Substitutions in a nanobody against an Aeromonas tetratricopeptide repeat protein

The surface this nanobody covered was mostly helical, with exposed aromatic and aliphatic side chains lying beside polar and charged ones. It belonged to a tetratricopeptide repeat protein from Aeromonas, and the sequence used may be just one domain of it. All structures here were modeled rather than measured, so every effect on binding should be read as a prediction.

Target sequence: MPGRVILGGLLACLVSGALAQETVRPVPWLLEQVRIGEARGREDLVSNSLYSLSLVEPDHPELLAAQARQALRQGKTREAGALLARLGKQDPDSALYRQGMANLALNEPARRQQLQ

Starting nanobody: QVQLQESGGGLVQPGGSLRLSCAASGSISSNYVMGWYRQTPGNQRELVATINNFGIAYYADSLKGRFTISRENAENTVYLQMNSLKPEDTAIYYCKYVQFSGTGGFDDYWGQGTQVTVSS

The two are predicted to dock like this:
């Protein structure tokens, strides 16, 4: 099982007498931070969130897809391809995989326009 | 340009507790991950716990809820509270600081390590 993530110092103290703060589930929160960072062009937020997510669930399909998108923004097409290959191995029918592969093909302009 | 100062290690009996601290100084980013790793002779450093600048903590499964990472607001200091210590927890504990650039890269920095010894 993956490790626990605890939102630092937050307790649900407003519910007196029955307080039970367990490990916060970080994956949905981290994925939302990735979405926000991508939408706002905040690559530092994207990288922080992806780094943190990789510690929790290194094979999560949304993580792999987001890492590939970041690699493509940085011009790292080989790295994006490797990440998408991992995603396709898990689920070749997923929309994440198919969208990622389409984006990869568009980011190889010599391949898209000319056969080498 | 980032310095890490660790403290709180030492010798403790099985079942005891220790609190490690790590203060980061220098060219500190507001966008970071800090954490603790530990290492025994002949082995790789293993992750113990991390916490980011929003207070989101992650723990390695091997801790089984015995350790708690926390941070001081506005002081760039993290703590590792270690309870119910076992001889297997004997190691050098290293603080790690990771900061993220606007282009998406990151730099990491390591502390010098502090020895924790759990022995009767």
């Amino acid at each position: 099982m993956p490790g626990r993530v605890i939102l630092g110092g937050l307790l649900a103290c407003l519910v007196s007498g029955a307080l039970a703060q367990e490990t916060v589930r970080p994956v949905p929160w981290l994925l939302e931070q990735v979405r926000i960072g991508e939408a706002r062009g905040r690559e530092d937020l994207v990288s922080n969130s992806l780094y943190s997510l990789s510690l929790v669930e290194p094979d999560h399909p949304e993580l792999l897809a987001a890492q590939a998108r970041q690699a493509l923004r940085q011009g790292k097409t080989r790295e994006a391809g490797a990440l998408l290959a991992r995603l396709g191995k898990q689920d070749p029918d997923s929309a994440l995989y198919r969208q990622g592969m389409a984006n990869l093909a568009l980011n190889e302009p010599a391949r898209r326009q000319q056969l080498q | 340009q980032v310095q890490l100062q660790e403290s709180g290690g030492g010798l403790v009996q099985p079942g005891g507790s220790l609190r490690l601290s790590c203060a980061a100084s220098g060219s500190i980013s507001s966008n970071y991950v800090m954490g603790w790793y530990r290492q025994t002779p002949g082995n790789q450093r293993e992750l113990v716990a991390t916490i980011n600048n929003f207070g989101i903590a992650y723990y390695a499964d091997s801790l089984k809820g015995r350790f708690t990472i926390s941070r001081e607001n506005a002081e760039n200091t993290v703590y590792l509270q270690m309870n119910s210590l076992k001889p297997e927890d004997t190691a050098i504990y290293y603080c790690k600081y990771v900061q993220f650039s606007g282009t998406g890269g990151f730099d990491d920095y390591w502390g010098q390590g502090t020895q924790v010894t759990v022995s009767s």

Numbering runs sequentially along each chain and follows no antibody scheme. At the start, the nanobody's N31 and N53 hydrogen bonded to target N48, and its V33, V98, F100 and F106 lay against target Y51. CDR2 covered target W29, L55 and V56. Each design was compared with the parent sequence, meaning the best one up to that point.

The first design combined N31H in CDR1 with A57L and Y59R in CDR2, and it ranked about level with the parent sequence. N31 had hydrogen bonded to target D44 and N48, whereas histidine bonded to target R42 and rested on D44 and L45. The new L57 reached target S52, and R59 bonded to the backbone of target E22. The nanobody shifted, and its I56 traded target W29 for T23. Gains and losses may have canceled, and the starting sequence stayed as the parent.

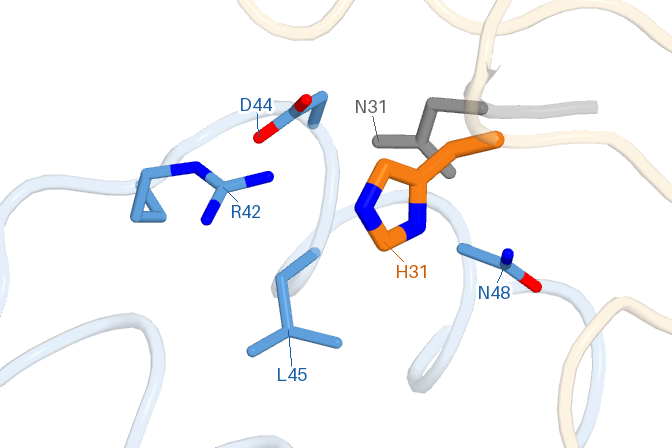
N31H beside target R42, D44, L45 and N48, with the old side chain in gray, the new one in orange and target residues in blue. Dashes in these pictures mark polar contacts in a single prediction; the discussion ignores those that don't recur across predictions.

With F54E in CDR2, predicted binding was far weaker. The phenylalanine had lain against target W29, and the glutamate version could not be placed on the target with confidence. A likely reason is that a charged carboxylate is costly to bury and makes a poor replacement for a ring beside a tryptophan.

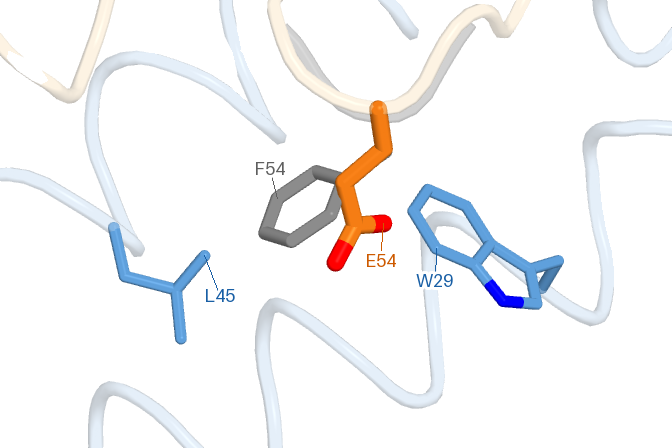
F54E overlaid on the parent's pose, near target W29 and L45.

N31L sent computed binding sharply down, and the model settled on no reliable arrangement. Leucine is close to asparagine in size, but its side chain cannot make the hydrogen bonds that N31 had made to target D44 and N48. Since histidine had been tolerated here, albeit alongside other substitutions, the position seemed to need a polar group.

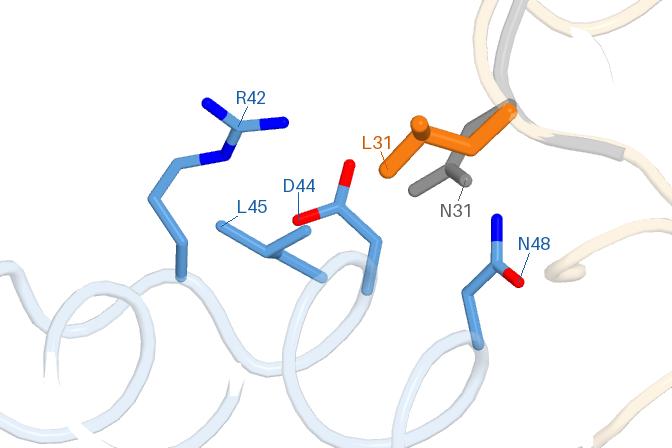
N31L overlaid on the parent's pose, among target R42, D44, L45 and N48.

Next came S101Y in CDR3, which ranked better. Serine had only grazed target E43 and D44, and tyrosine did the same, so the contacts did not explain the gain. This design became the parent sequence.

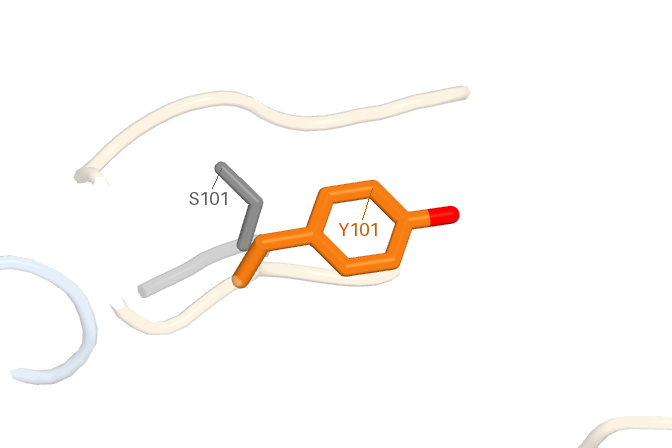
S101Y with the old nanobody overlaid on the new pose, and no target residue close enough to draw.

Predicted affinity decreased greatly with N52I in CDR2. The nanobody's N52 had made only light contact with target L30, N48 and S52, yet replacing it left no trustworthy model of the complex. A branched, nonpolar side chain may have suited this partly polar spot badly, or the loop may have relied on asparagine for its shape.

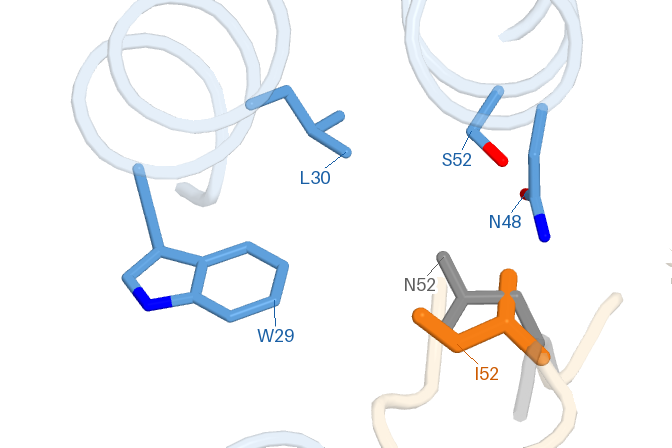
N52I overlaid on the parent's pose, near target W29, L30, N48 and S52.

A design carrying N52H and G55A in CDR2 and Y101L in CDR3 ranked far worse, and its binding mode was uncertain. In the parent, N52 and Y101 had only brushed the target, and G55 had no consistent contact. The result for isoleucine made position 52 a suspect, but restricting a flexible glycine or removing the new tyrosine could also have contributed.

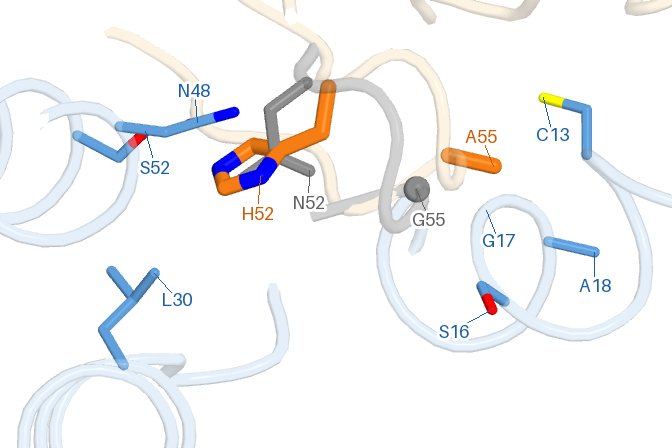
N52H and G55A overlaid on the parent's pose, with target residues including L30, N48 and S52.

F100Q, in CDR3, made predicted binding much weaker. The phenylalanine had sat against target S47, N48 and Y51, and with glutamine no dependable pose emerged. Although these target residues can all hydrogen bond, this spot apparently preferred nonpolar cover to a flexible amide.

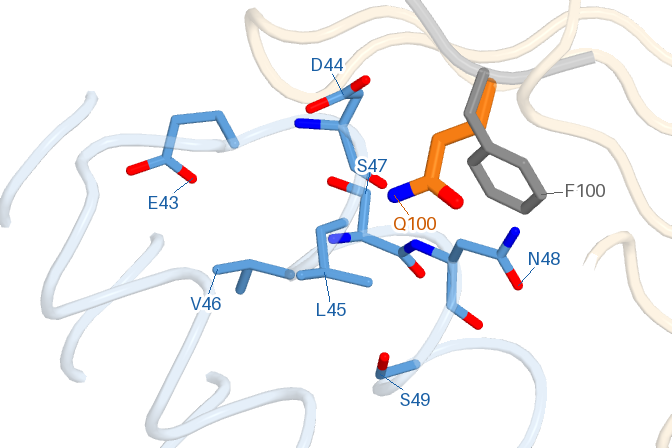
F100Q overlaid on the parent's pose, beside the target stretch from E43 to S49.

Computed binding went down with N52P. Proline still lightly touched target N48 and S52, but the nanobody moved. Its I56 picked up target V24, while N31 lost its hydrogen bond to the backbone of target D44 and framework L47 came off target L55. Proline constrains the backbone and lacks asparagine's amide, so a change at position 52 may have been felt well beyond its own contacts.

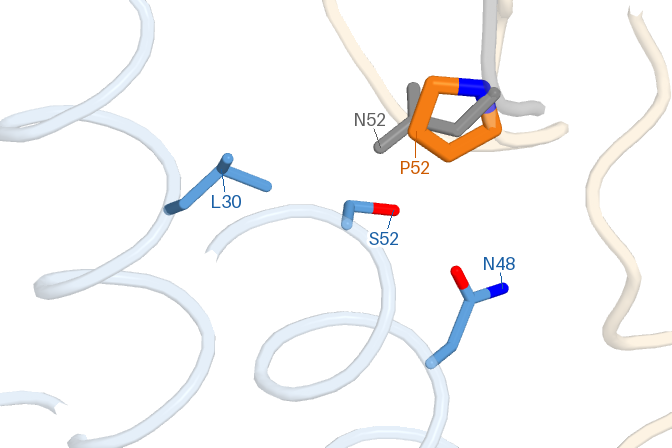
N52P near target L30, N48 and S52.

The CDR3 substitution G104T ranked worse than the parent sequence. Glycine had hydrogen bonded through its backbone to target S47. Threonine instead lay against target Q70 and Q74 and bonded to Q74 and K76, while the neighboring T103 took over the bond to S47. The pose moved, and the nanobody's N31 lost a hydrogen bond to target D44. The new contacts presumably did not repay the cost of rearranging a loop that had fitted with glycine.

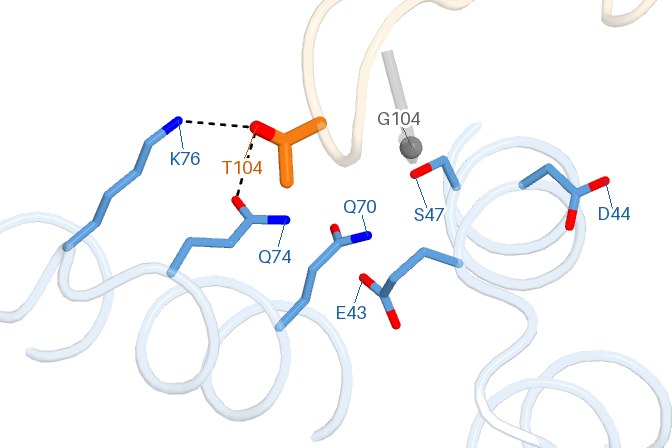
G104T with target E43, D44, S47, Q70, Q74 and K76.

When F54Y, F100V and T103S were made together, predicted affinity increased greatly. The ring at position 54 went from target W29 and L45 to L45 and N48. V100 kept nonpolar cover on target S47 and Y51 with less bulk, and S103 made a backbone hydrogen bond to target Q74, which threonine had only skimmed.

The nanobody also settled differently. The backbones of its Y101 and G102 bonded to target S47, and its I56 reached target L30. It gave up the hydrogen bonds from N31 to the target D44 side chain and from K96 to target Y51, as well as the contact of L47 with target L55. A smaller residue at 100 may have let CDR3 lie closer, but the gain could not be assigned to one substitution. All three were carried forward.

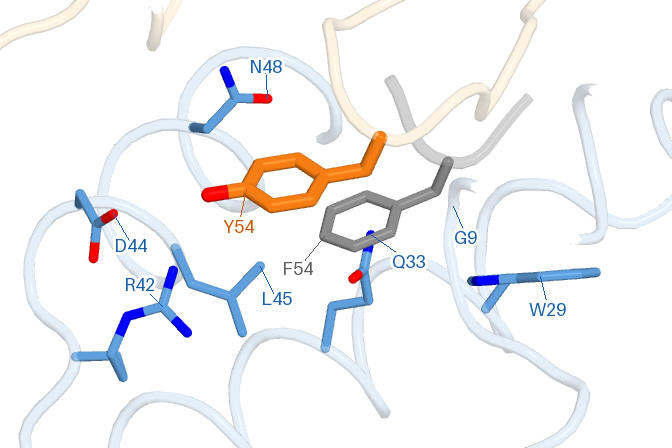
F54Y with target residues including W29, Q33, R42, L45 and N48.

Y58V in CDR2 gave stronger predicted binding. Valine touched target P26 and V56 just as tyrosine had. Framework L47 returned to target L55, although the nanobody's V100 slipped off target Y51. A compact hydrophobic residue seemed sufficient for this patch and may have left room for the framework to approach. The parent sequence now included V58.

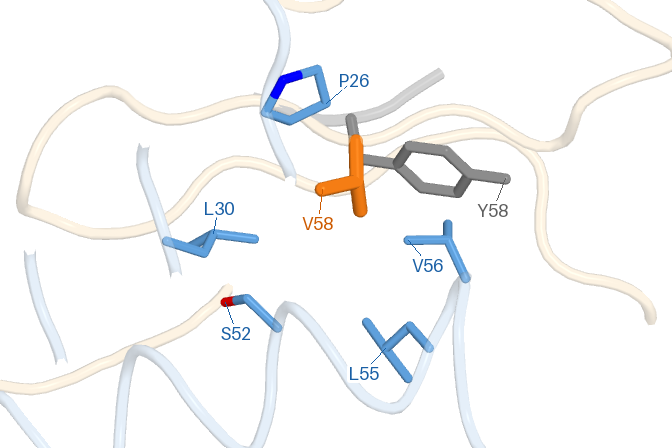
Y58V near target P26, L30, S52, L55 and V56.

For V33Y in CDR1, the ranking was far worse. Valine had rested against target Y51, and the tyrosine variant produced no convincing complex. With several nanobody side chains already gathered around Y51, there was probably no room for another large ring.

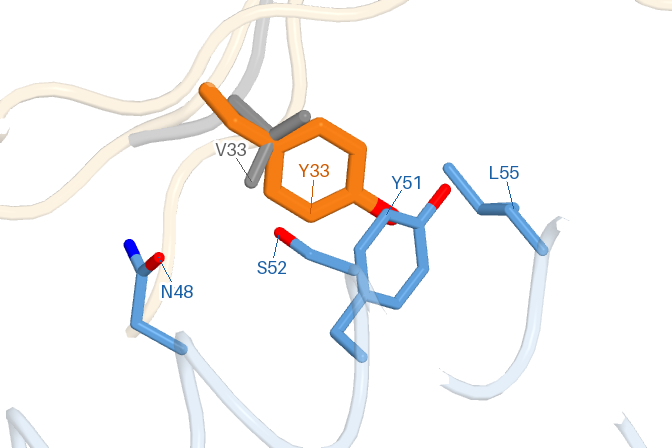
V33Y overlaid on the parent's pose, against target N48, Y51, S52 and L55.

One position earlier, Y32V left computed binding essentially unchanged. Both residues hydrogen bonded to target N48 through the backbone, which would explain why the side chain mattered little. The nanobody's V100 regained target Y51 without a clear benefit, and the parent kept Y32.

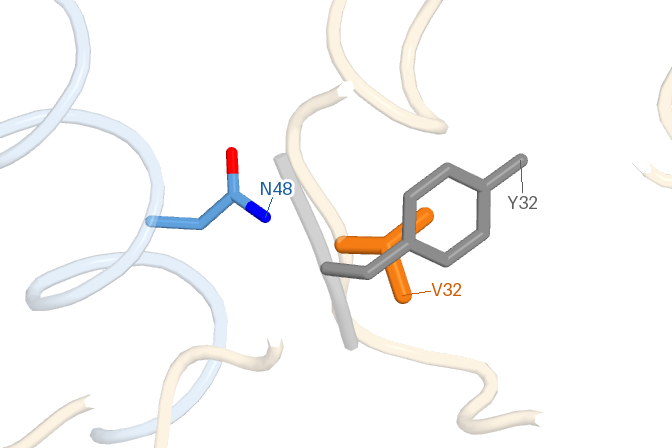
Y32V beside target N48.

Predicted affinity decreased steeply with Y54R. Tyrosine had lain on target L45 and N48. Arginine held on to L45 alone and brought its positive charge close to target R42, and the pose shifted. Repulsion probably added to the loss of the ring, and the earlier glutamate result suggested that the opposite charge was no remedy.

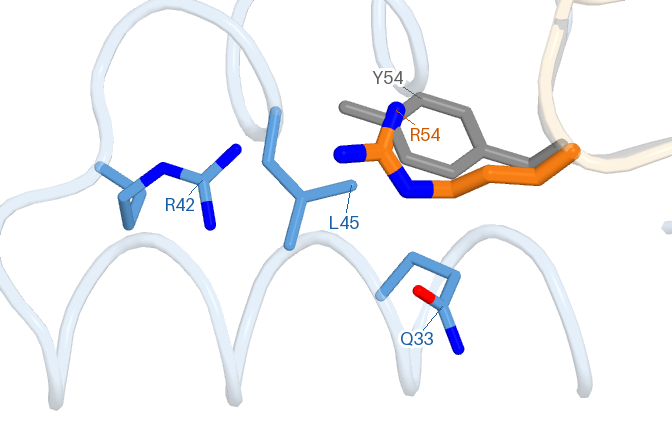
Y54R near target Q33, R42 and L45, with the old nanobody overlaid on the new pose.

S103T, which restored the original residue, ranked about the same. Threonine made the same backbone hydrogen bond to target Q74, so its extra methyl group seemed unimportant. That pointed to F54Y, F100V or both as the likelier source of the earlier gain. S103 stayed in the parent sequence.

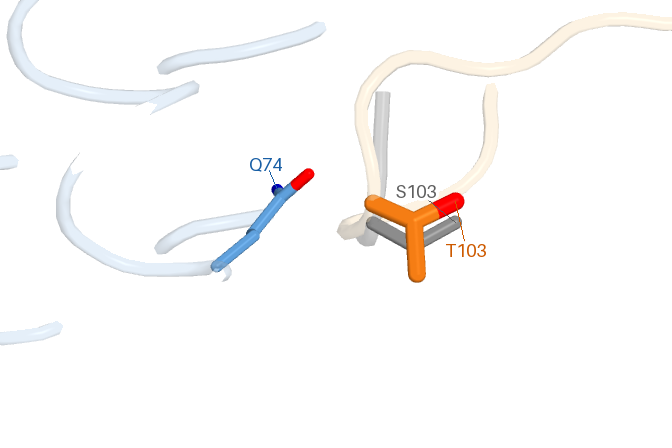
S103T beside target Q74.

With Y54G, predicted binding was weaker. Glycine made no lasting contact where tyrosine had covered target L45 and N48. The drop was smaller than with arginine, which suggested that leaving this site empty cost less than putting a charge in it.

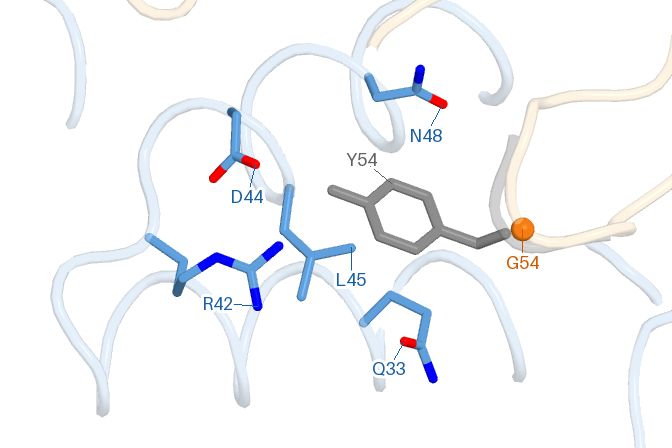
Y54G with target Q33, R42, D44, L45 and N48.

The best design overall carried F54Y, Y58V, F100V, S101Y and T103S. It ranked far better than the starting nanobody, and its interface was modeled with confidence.

Final nanobody: QVQLQESGGGLVQPGGSLRLSCAASGSISSNYVMGWYRQTPGNQRELVATINNYGIAVYADSLKGRFTISRENAENTVYLQMNSLKPEDTAIYYCKYVQVYGSGGFDDYWGQGTQVTVSS

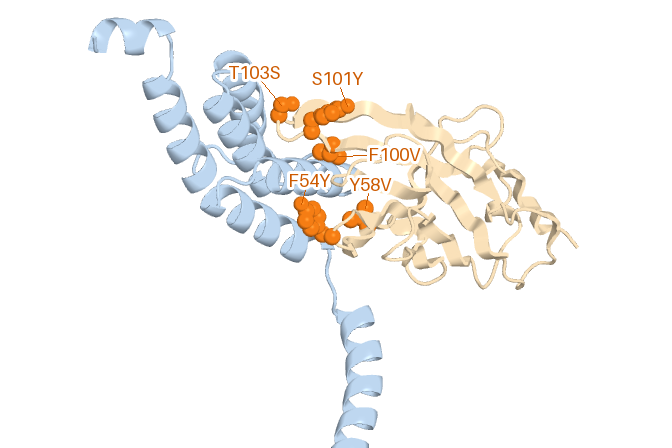
The final complex, with the target in pale blue, the nanobody in pale orange and the changed side chains as orange spheres.

The predictions favored a binder that met target N48 with polar groups. In the best design these came from the nanobody's N31, N52 and N53 and the backbone of Y32, with N31 also bonding to the backbone of target D44. CDR3 used its backbone to hold target S47 and Q74, and it did better with glycine than threonine at 104. Tyrosine was preferred to serine at 101 for reasons the contacts did not show, while the side chains tried at 32 and 103 made little difference.

Around that polar center, the models favored nonpolar side chains of the right size. The nanobody's V33, V98 and F106 covered target Y51, and its V100 lay over target S47 and N48. Its L47, T50, I56 and V58 covered the patch formed by target P26, W29, L30, L55 and V56, and position 54 did best with an uncharged aromatic ring beside target L45. The changes to avoid, going by these predictions, were a charge or glycine at 54, leucine at 31, a large ring at 33, glutamine at 100, and isoleucine or proline in place of N52.